A single tryptophan stands out among the polar and aliphatic side chains of a largely helical site on the target, a tetratricopeptide repeat protein from Bacteroidota. A 94-residue minibinder was mutated against it, each round building on the running best. All structures and outcomes here were computed by prediction, and none was measured at the bench.

Target sequence: MKSSIQILALTALQLMFIHSFAQDWQYYDSLSVQNQLNNEWDAAIENAEKALQLVEEKFGVNDTTYANACYVLGLIYRKIGDYKLAKEYYSKTKVIRENLLGKENHSYAEICNGLALLN

Starting binder: MSEEEKARRLAEAAAELVEKLEKEGVLSEELAKRYGERVRKIGEEEKLSPSFTAQTLFILLLKQGQERAAERGDKELAQRIYEFAKSLALKLLD

The two are predicted to dock like this:
């Protein structure tokens, strides 16, 4: 049985999709978050990969938005235990964040900690 | 407590969080931890699973962020709230 809170949450999600939160890639990025929250890991990967593709097409690979999309895939693979793929995506994220943001940036520190936890 | 009242409590928590983010402009581990604890406590009182509680908070924060961005014409605020809501929701499951 669904509560009013559950119904409110589903209604808000549908309204967000109907009104278009922002860009095509953000639609798939938000779906991948919902998939992760529901333990739907195959769908999470599919939607995160679609978001990554769209971000690459729009912004290119030397871009912090692209690095963030890589990071999402790294998180998903870490959660399901594929540490090889998680490390590959985290390493991509690290290189881009270092080049664009520098080693003293908080986002760079975040990915360094993530890589350390994989080892 | 009615179902509408339960929904209002969560929405009020989301609105307060958006106001703090707007005023302070800083996404901190301490803010995330405080609001994570508050949200978890509400979810326990309403007998909701941690997964559903996190999903509900994520959606409410997106809604509040979209409304605030529309009121102010500030798309960067909406993006900051989006990234914070995503980070908070995923951390509540860890």
């Amino acid at each position: 049985m669904k509560s009013s809170i559950q119904i409110l949450a589903l209604t808000a999600l549908q309204l967000m999709f109907i009104h278009s939160f922002a860009q095509d890639w953000q639609y798939y990025d938000s779906l991948s978050v919902q998939n992760q929250l529901n333990n739907e890991w195959d769908a999470a990967i599919e939607n995160a990969e679609k978001a990554l593709q769209l971000v690459e097409e729009k912004f290119g690979v030397n871009d912090t938005t692209y690095a963030n999309a890589c990071y999402v895939l790294g998180l998903i693979y870490r959660k399901i235990g594929d540490y090889k793929l998680a490390k590959e995506y985290y390493s991509k994220t690290k290189v881009i964040r270092e080049n664009l943001l520098g080693k003293e940036n908080h986002s760079y520190a975040e990915i360094c900690n993530g890589l350390a936890l994989l080892n | 407590m009615s179902e509408e009242e339960k929904a209002r409590r969560l929405a009020e928590a989301a609105a307060e969080l958006v106001e703090k983010l707007e005023k302070e402009g800083v996404l901190s581990e301490e803010l995330a931890k405080r609001y994570g604890e508050r949200v978890r406590k509400i979810g326990e009182e309403e007998k909701l699973s941690p997964s559903f509680t996190a999903q509900t908070l994520f959606i409410l924060l997106l809604k509040q962020g979209q409304e605030r961005a529309a009121e102010r014409g500030d798309k960067e605020l909406a993006q900051r709230i989006y990234e914070f809501a995503k980070s908070l929701a995923l951390k509540l499951l860890d």

In the starting model, the binder's third and fourth helices formed the interface. Its Phe58, Leu90 and Leu93 lay against a patch around target Val33 and Leu37, while its Lys86 and Asp94 formed salt bridges with target Asp29 and Lys79.

## Round 1

F52T+L60V was predicted to bind more weakly than the starting design. Binder Phe52 had packed against target Gln6, whereas Leu60 had no stable target contact. Both third-helix replacements were smaller and β-branched, which can destabilize a helix, but the variant had no reliable pose from which to judge either.

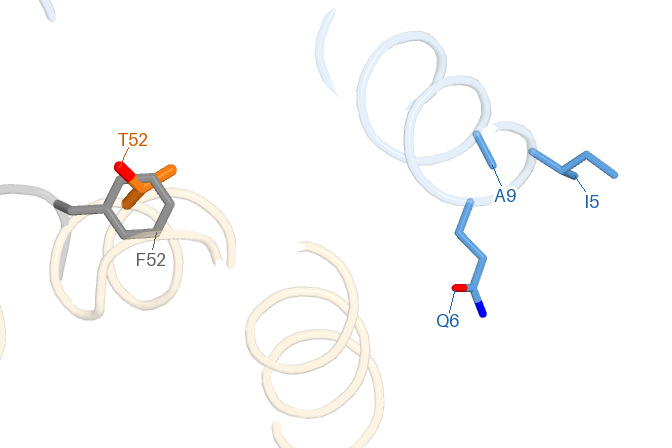
F52T near target Ile5, Gln6 and Ala9, with the old side chain gray, the new one orange and target residues blue. The close-ups each come from a single predicted structure, whose polar contacts are dashed; the text follows the consensus of the predictions, so the two can differ.

## Round 2

K6R+F52M came out far behind in the prediction, and its placement on the target was uncertain. Binder Lys6 had made no lasting target contact. Both variants lacking Phe52 had now fallen behind, suggesting a role for its ring, although each carried a second mutation.

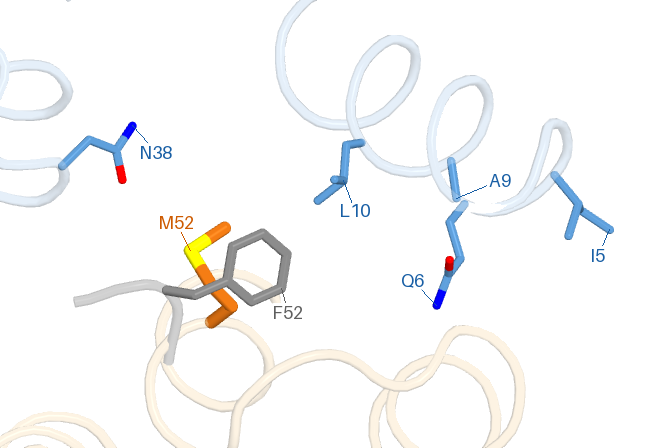
F52M beside target Ile5, Gln6, Ala9, Leu10 and Asn38.

## Round 3

K20E+Q79L was predicted to bind far more tightly and became the running best. Binder position 20 had no regular target contact before or after. On the fourth helix, Gln79 had hydrogen-bonded to target Gln26, whereas Leu79 packed against target Trp25. Binder Ser51 also gained a hydrogen bond to Asn38, Ala54 met Leu37, and Phe58 reached Ser30. Covering the indole ring with a nonpolar side chain plausibly explained the gain, though Q79L was not tested alone.

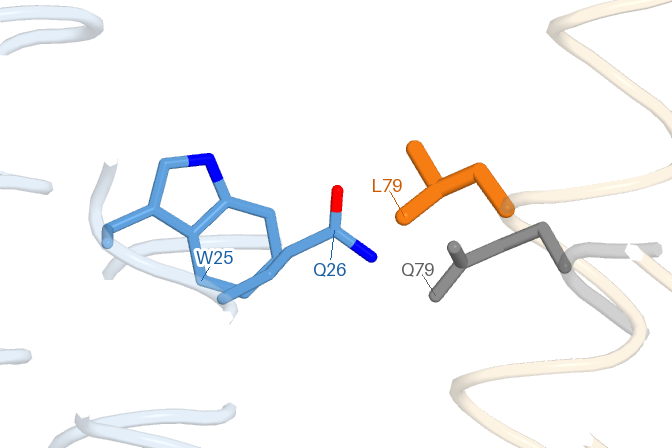
Q79L with target Trp25 and Gln26.

## Round 4

With L62Q+E83L, predicted binding was far worse and no dependable pose emerged. In the running best, binder Glu83 lay against target Asn68, and Leu62 had no persistent target contact. Removing a polar partner for the asparagine or disturbing the binder's hydrophobic packing could each have been responsible.

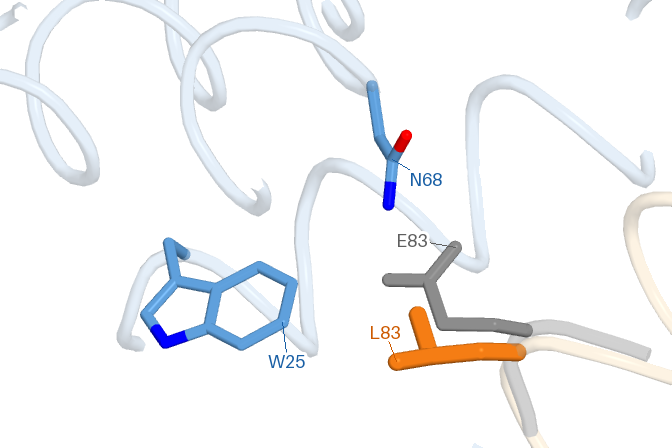
E83L near target Trp25 and Asn68.

## Round 5

A54G was predicted to bind worse. The methyl group of binder Ala54 had packed against target Leu37, which glycine only grazed, and binder Tyr82 lost its packing on Ser30. The lost nonpolar contact, perhaps with glycine's tendency to loosen helices, was the likely cost.

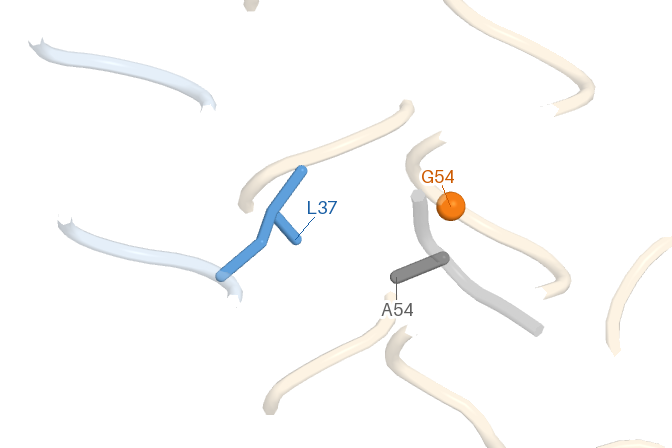
A54G opposite target Leu37.

## Round 6

A54I+E83N came out behind in the prediction. Binder Ile54 still packed on target Leu37, but the shorter Asn83 scarcely reached Asn68, and binder Leu90 lost contact with Gln36. Extra bulk at position 54 brought no new partner, though its effect could not be separated from the shortening at 83.

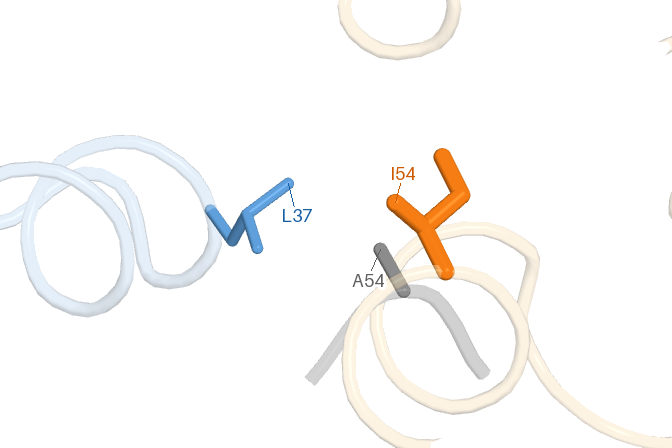
A54I opposite target Leu37.

## Round 7

A89Q alone gave far weaker predicted binding. Binder Ala89 had lightly touched target Leu37, while glutamine brushed Asp29 and Val33 in a shifted pose. Binder Gln55 gained contact with Val33 and Leu90 with Tyr71, but Ser51 lost its hydrogen bonds to Asn38 and the Leu37 backbone, and Ala54 left Leu37. The longer, polar side chain apparently did not fit where the helices lay close together.

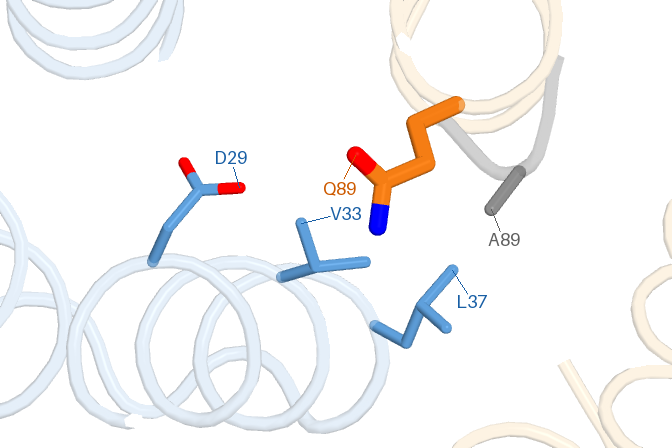
A89Q among target Asp29, Val33 and Leu37.

## Round 8

K63D+K86R fell far behind in the prediction, with no trustworthy pose. Binder Lys63 had only skimmed target Leu15, whereas Lys86 had formed a salt bridge with Asp29 and packed on Val33 and Val72. Arginine kept the charge, but its broader tip may have fitted poorly between the valines.

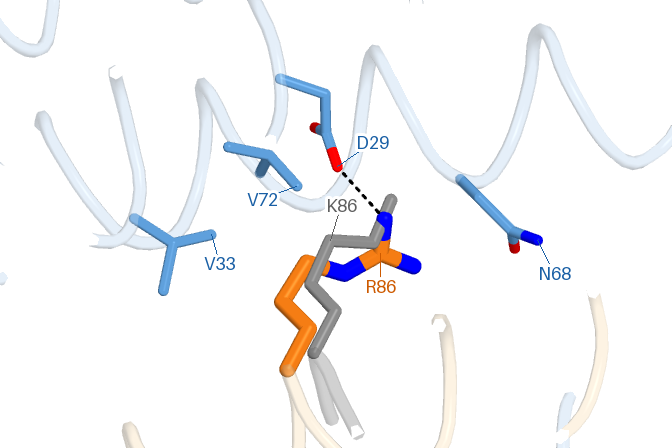
K86R with target Asp29, Val33, Asn68 and Val72.

## Round 9

T56V+F58L was predicted to bind more weakly. Binder Phe58 had covered target Ser30, Val33 and Gln34, and Thr56 had grazed Leu8, but neither replacement held a target contact. The pose moved, bringing binder Tyr82 onto Phe17 and adding Lys86 packing on Asp29, while the Ser51 hydrogen bonds and the Ala54 contact with Leu37 disappeared. Loss of the broad aromatic ring was the more probable cause.

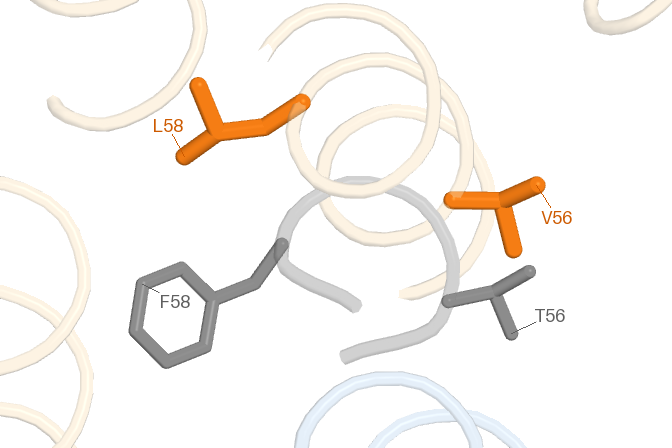
F58L and T56V, with the old binder laid onto the new pose and no target residue close enough to draw.

## Round 10

Predicted binding was worse with L90I. Binder Leu90 had packed on target Val33 and Gln36, whereas isoleucine met Leu75 in a shifted pose. Binder Lys86 gained packing on Asp29, and Tyr82 lost it on Ser30. Since the two isomers are similarly hydrophobic, side-chain shape appeared to matter here.

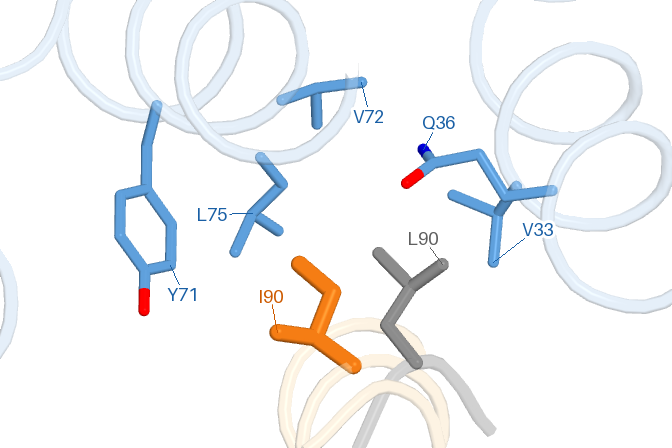
L90I amid target Val33, Gln36, Tyr71, Val72 and Leu75.

## Round 11

L27E+E83Y came out behind in the prediction. Binder Tyr83 only brushed target Trp25, Thr65 and Asn68, and Glu27 lost the faint contact that the loop leucine had made with His106. Binder Phe52 regained Gln6, but Ser51 lost its bond to Asn38, Lys86 its packing on Val72, and Asp94 a salt bridge with Arg78. Glutamate seemed to suit position 83 better than leucine, asparagine or tyrosine, although none was tested alone.

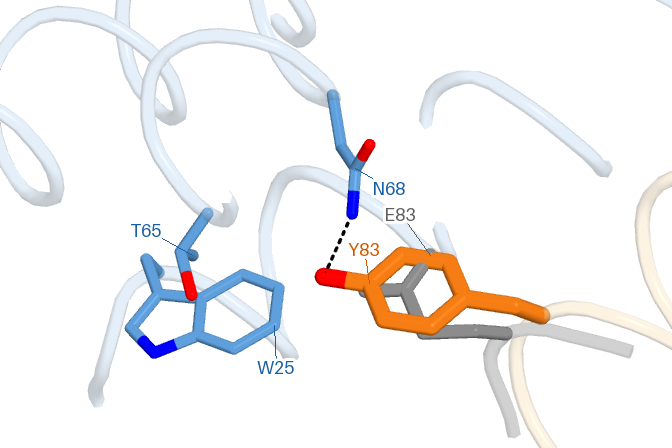
E83Y near target Trp25, Thr65 and Asn68.

## Round 12

E3D+K63D left predicted binding about the same and was not kept. Binder Glu3 had contacted target Ser4 through packing and a backbone hydrogen bond, while Asp3 packed on Ile5. Binder Asp63 made no stable target contact, and Phe52 met Gln6. The apparent tolerance of K63D pointed to K86R as the main liability in round 8.

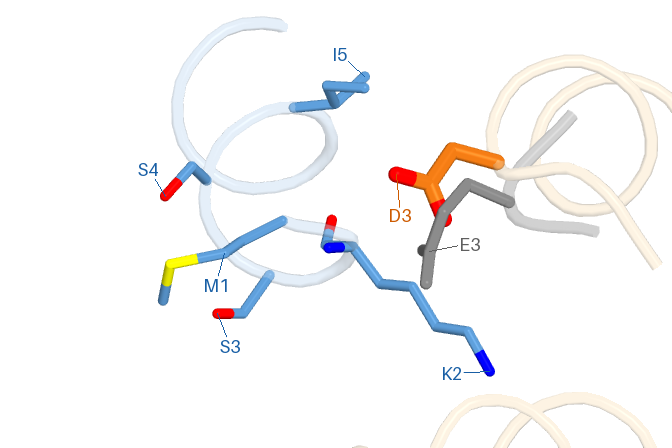
E3D beside target residues Met1 to Ile5.

## Round 13

L62I was predicted to bind more tightly and became the running best. Neither leucine nor isoleucine held a consistent target contact at this third-helix position in the comparison, so the contacts did not explain the improvement.

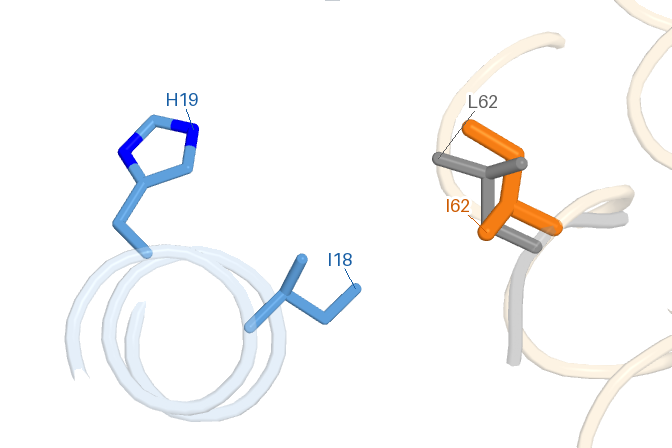
L62I near target Ile18 and His19.

## Round 14

E22D+I59L came out about level in the prediction and was not adopted. Binder position 22 had no regular target contact with either acid. Binder Ile59 had just grazed target Gln34, while Leu59 packed on Leu13, Gln14 and Phe17, with no net benefit to the pair.

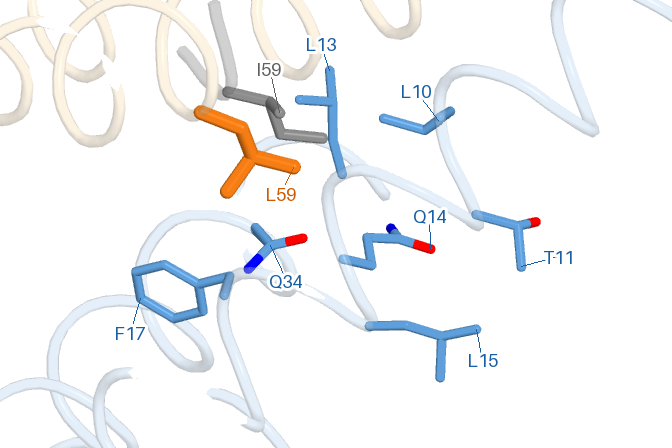
I59L with target Leu13, Gln14, Phe17, Gln34 and their neighbors.

## Round 15

L57F+K75P came out ahead in the prediction, and both mutations were carried forward. Neither binder position had a stable target contact before or after. Phenylalanine may have filled space within the binder, or proline may have stiffened its backbone, but the contacts offered no explanation.

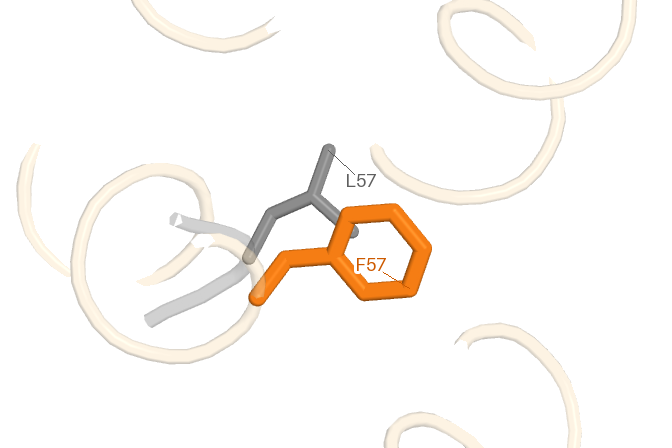
L57F, with no target residue close enough to draw.

## Round 16

I59L, now on its own, made no appreciable difference to predicted binding and was not kept. Binder Leu59 again exchanged a marginal contact with target Gln34 for packing on Leu13, Gln14 and Phe17. Added contact with this stretch therefore seemed to contribute little.

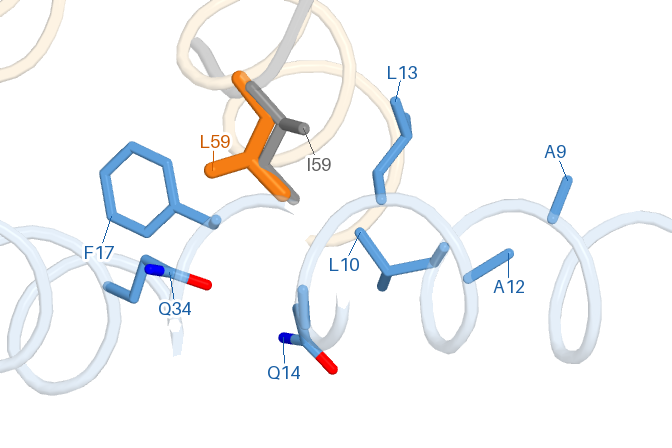
I59L facing target Leu13, Gln14, Phe17, Gln34 and nearby residues.

## Final design

The best design overall arose in round 15 and carried K20E+L57F+L62I+K75P+Q79L. It was predicted to bind far better than the starting design, with a confidently modelled interface.

Final binder: MSEEEKARRLAEAAAELVEELEKEGVLSEELAKRYGERVRKIGEEEKLSPSFTAQTFFILLIKQGQERAAERGDPELALRIYEFAKSLALKLLD

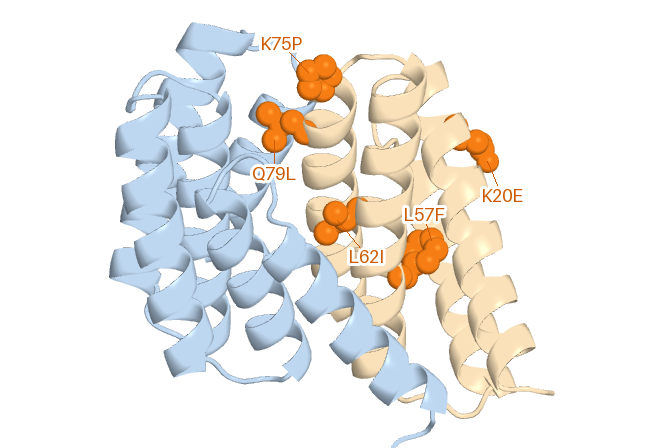
The whole final complex, with the target pale blue, the binder pale orange and side chains that differ from the start as orange spheres.

## What the predictions favor

The predictions favored a binder whose third and fourth helices fitted closely along the target from Trp25 to Asn38. Target Trp25 appeared to prefer a nonpolar partner, binder Leu79, with Tyr82 packing alongside and hydrogen-bonding to target Asp29 and the Ser30 backbone. The surface around target Val33, Gln36 and Leu37 favored aromatic Phe58, leucines at binder positions 90 and 93, and alanines at 54 and 89.

Polar contacts framed this packing. Binder Ser51 hydrogen-bonded to the target's Leu37 backbone and, along with Gln55, to Asn38. Binder Glu83 paired with target Asn68, Lys86 with Asp29, and Asp94 with Lys79. At the margins of the final model, binder Ile62 touched target Phe21 and Val26 touched His106.

Single mutations argued against glycine at binder position 54, glutamine at 89 and isoleucine at 90. Paired mutations argued less firmly against replacing Phe52, Phe58, Glu83 or Lys86. Even conservative substitutions could lower predicted binding in the central patch, while extra packing toward target Leu13 and Phe17 brought no evident gain.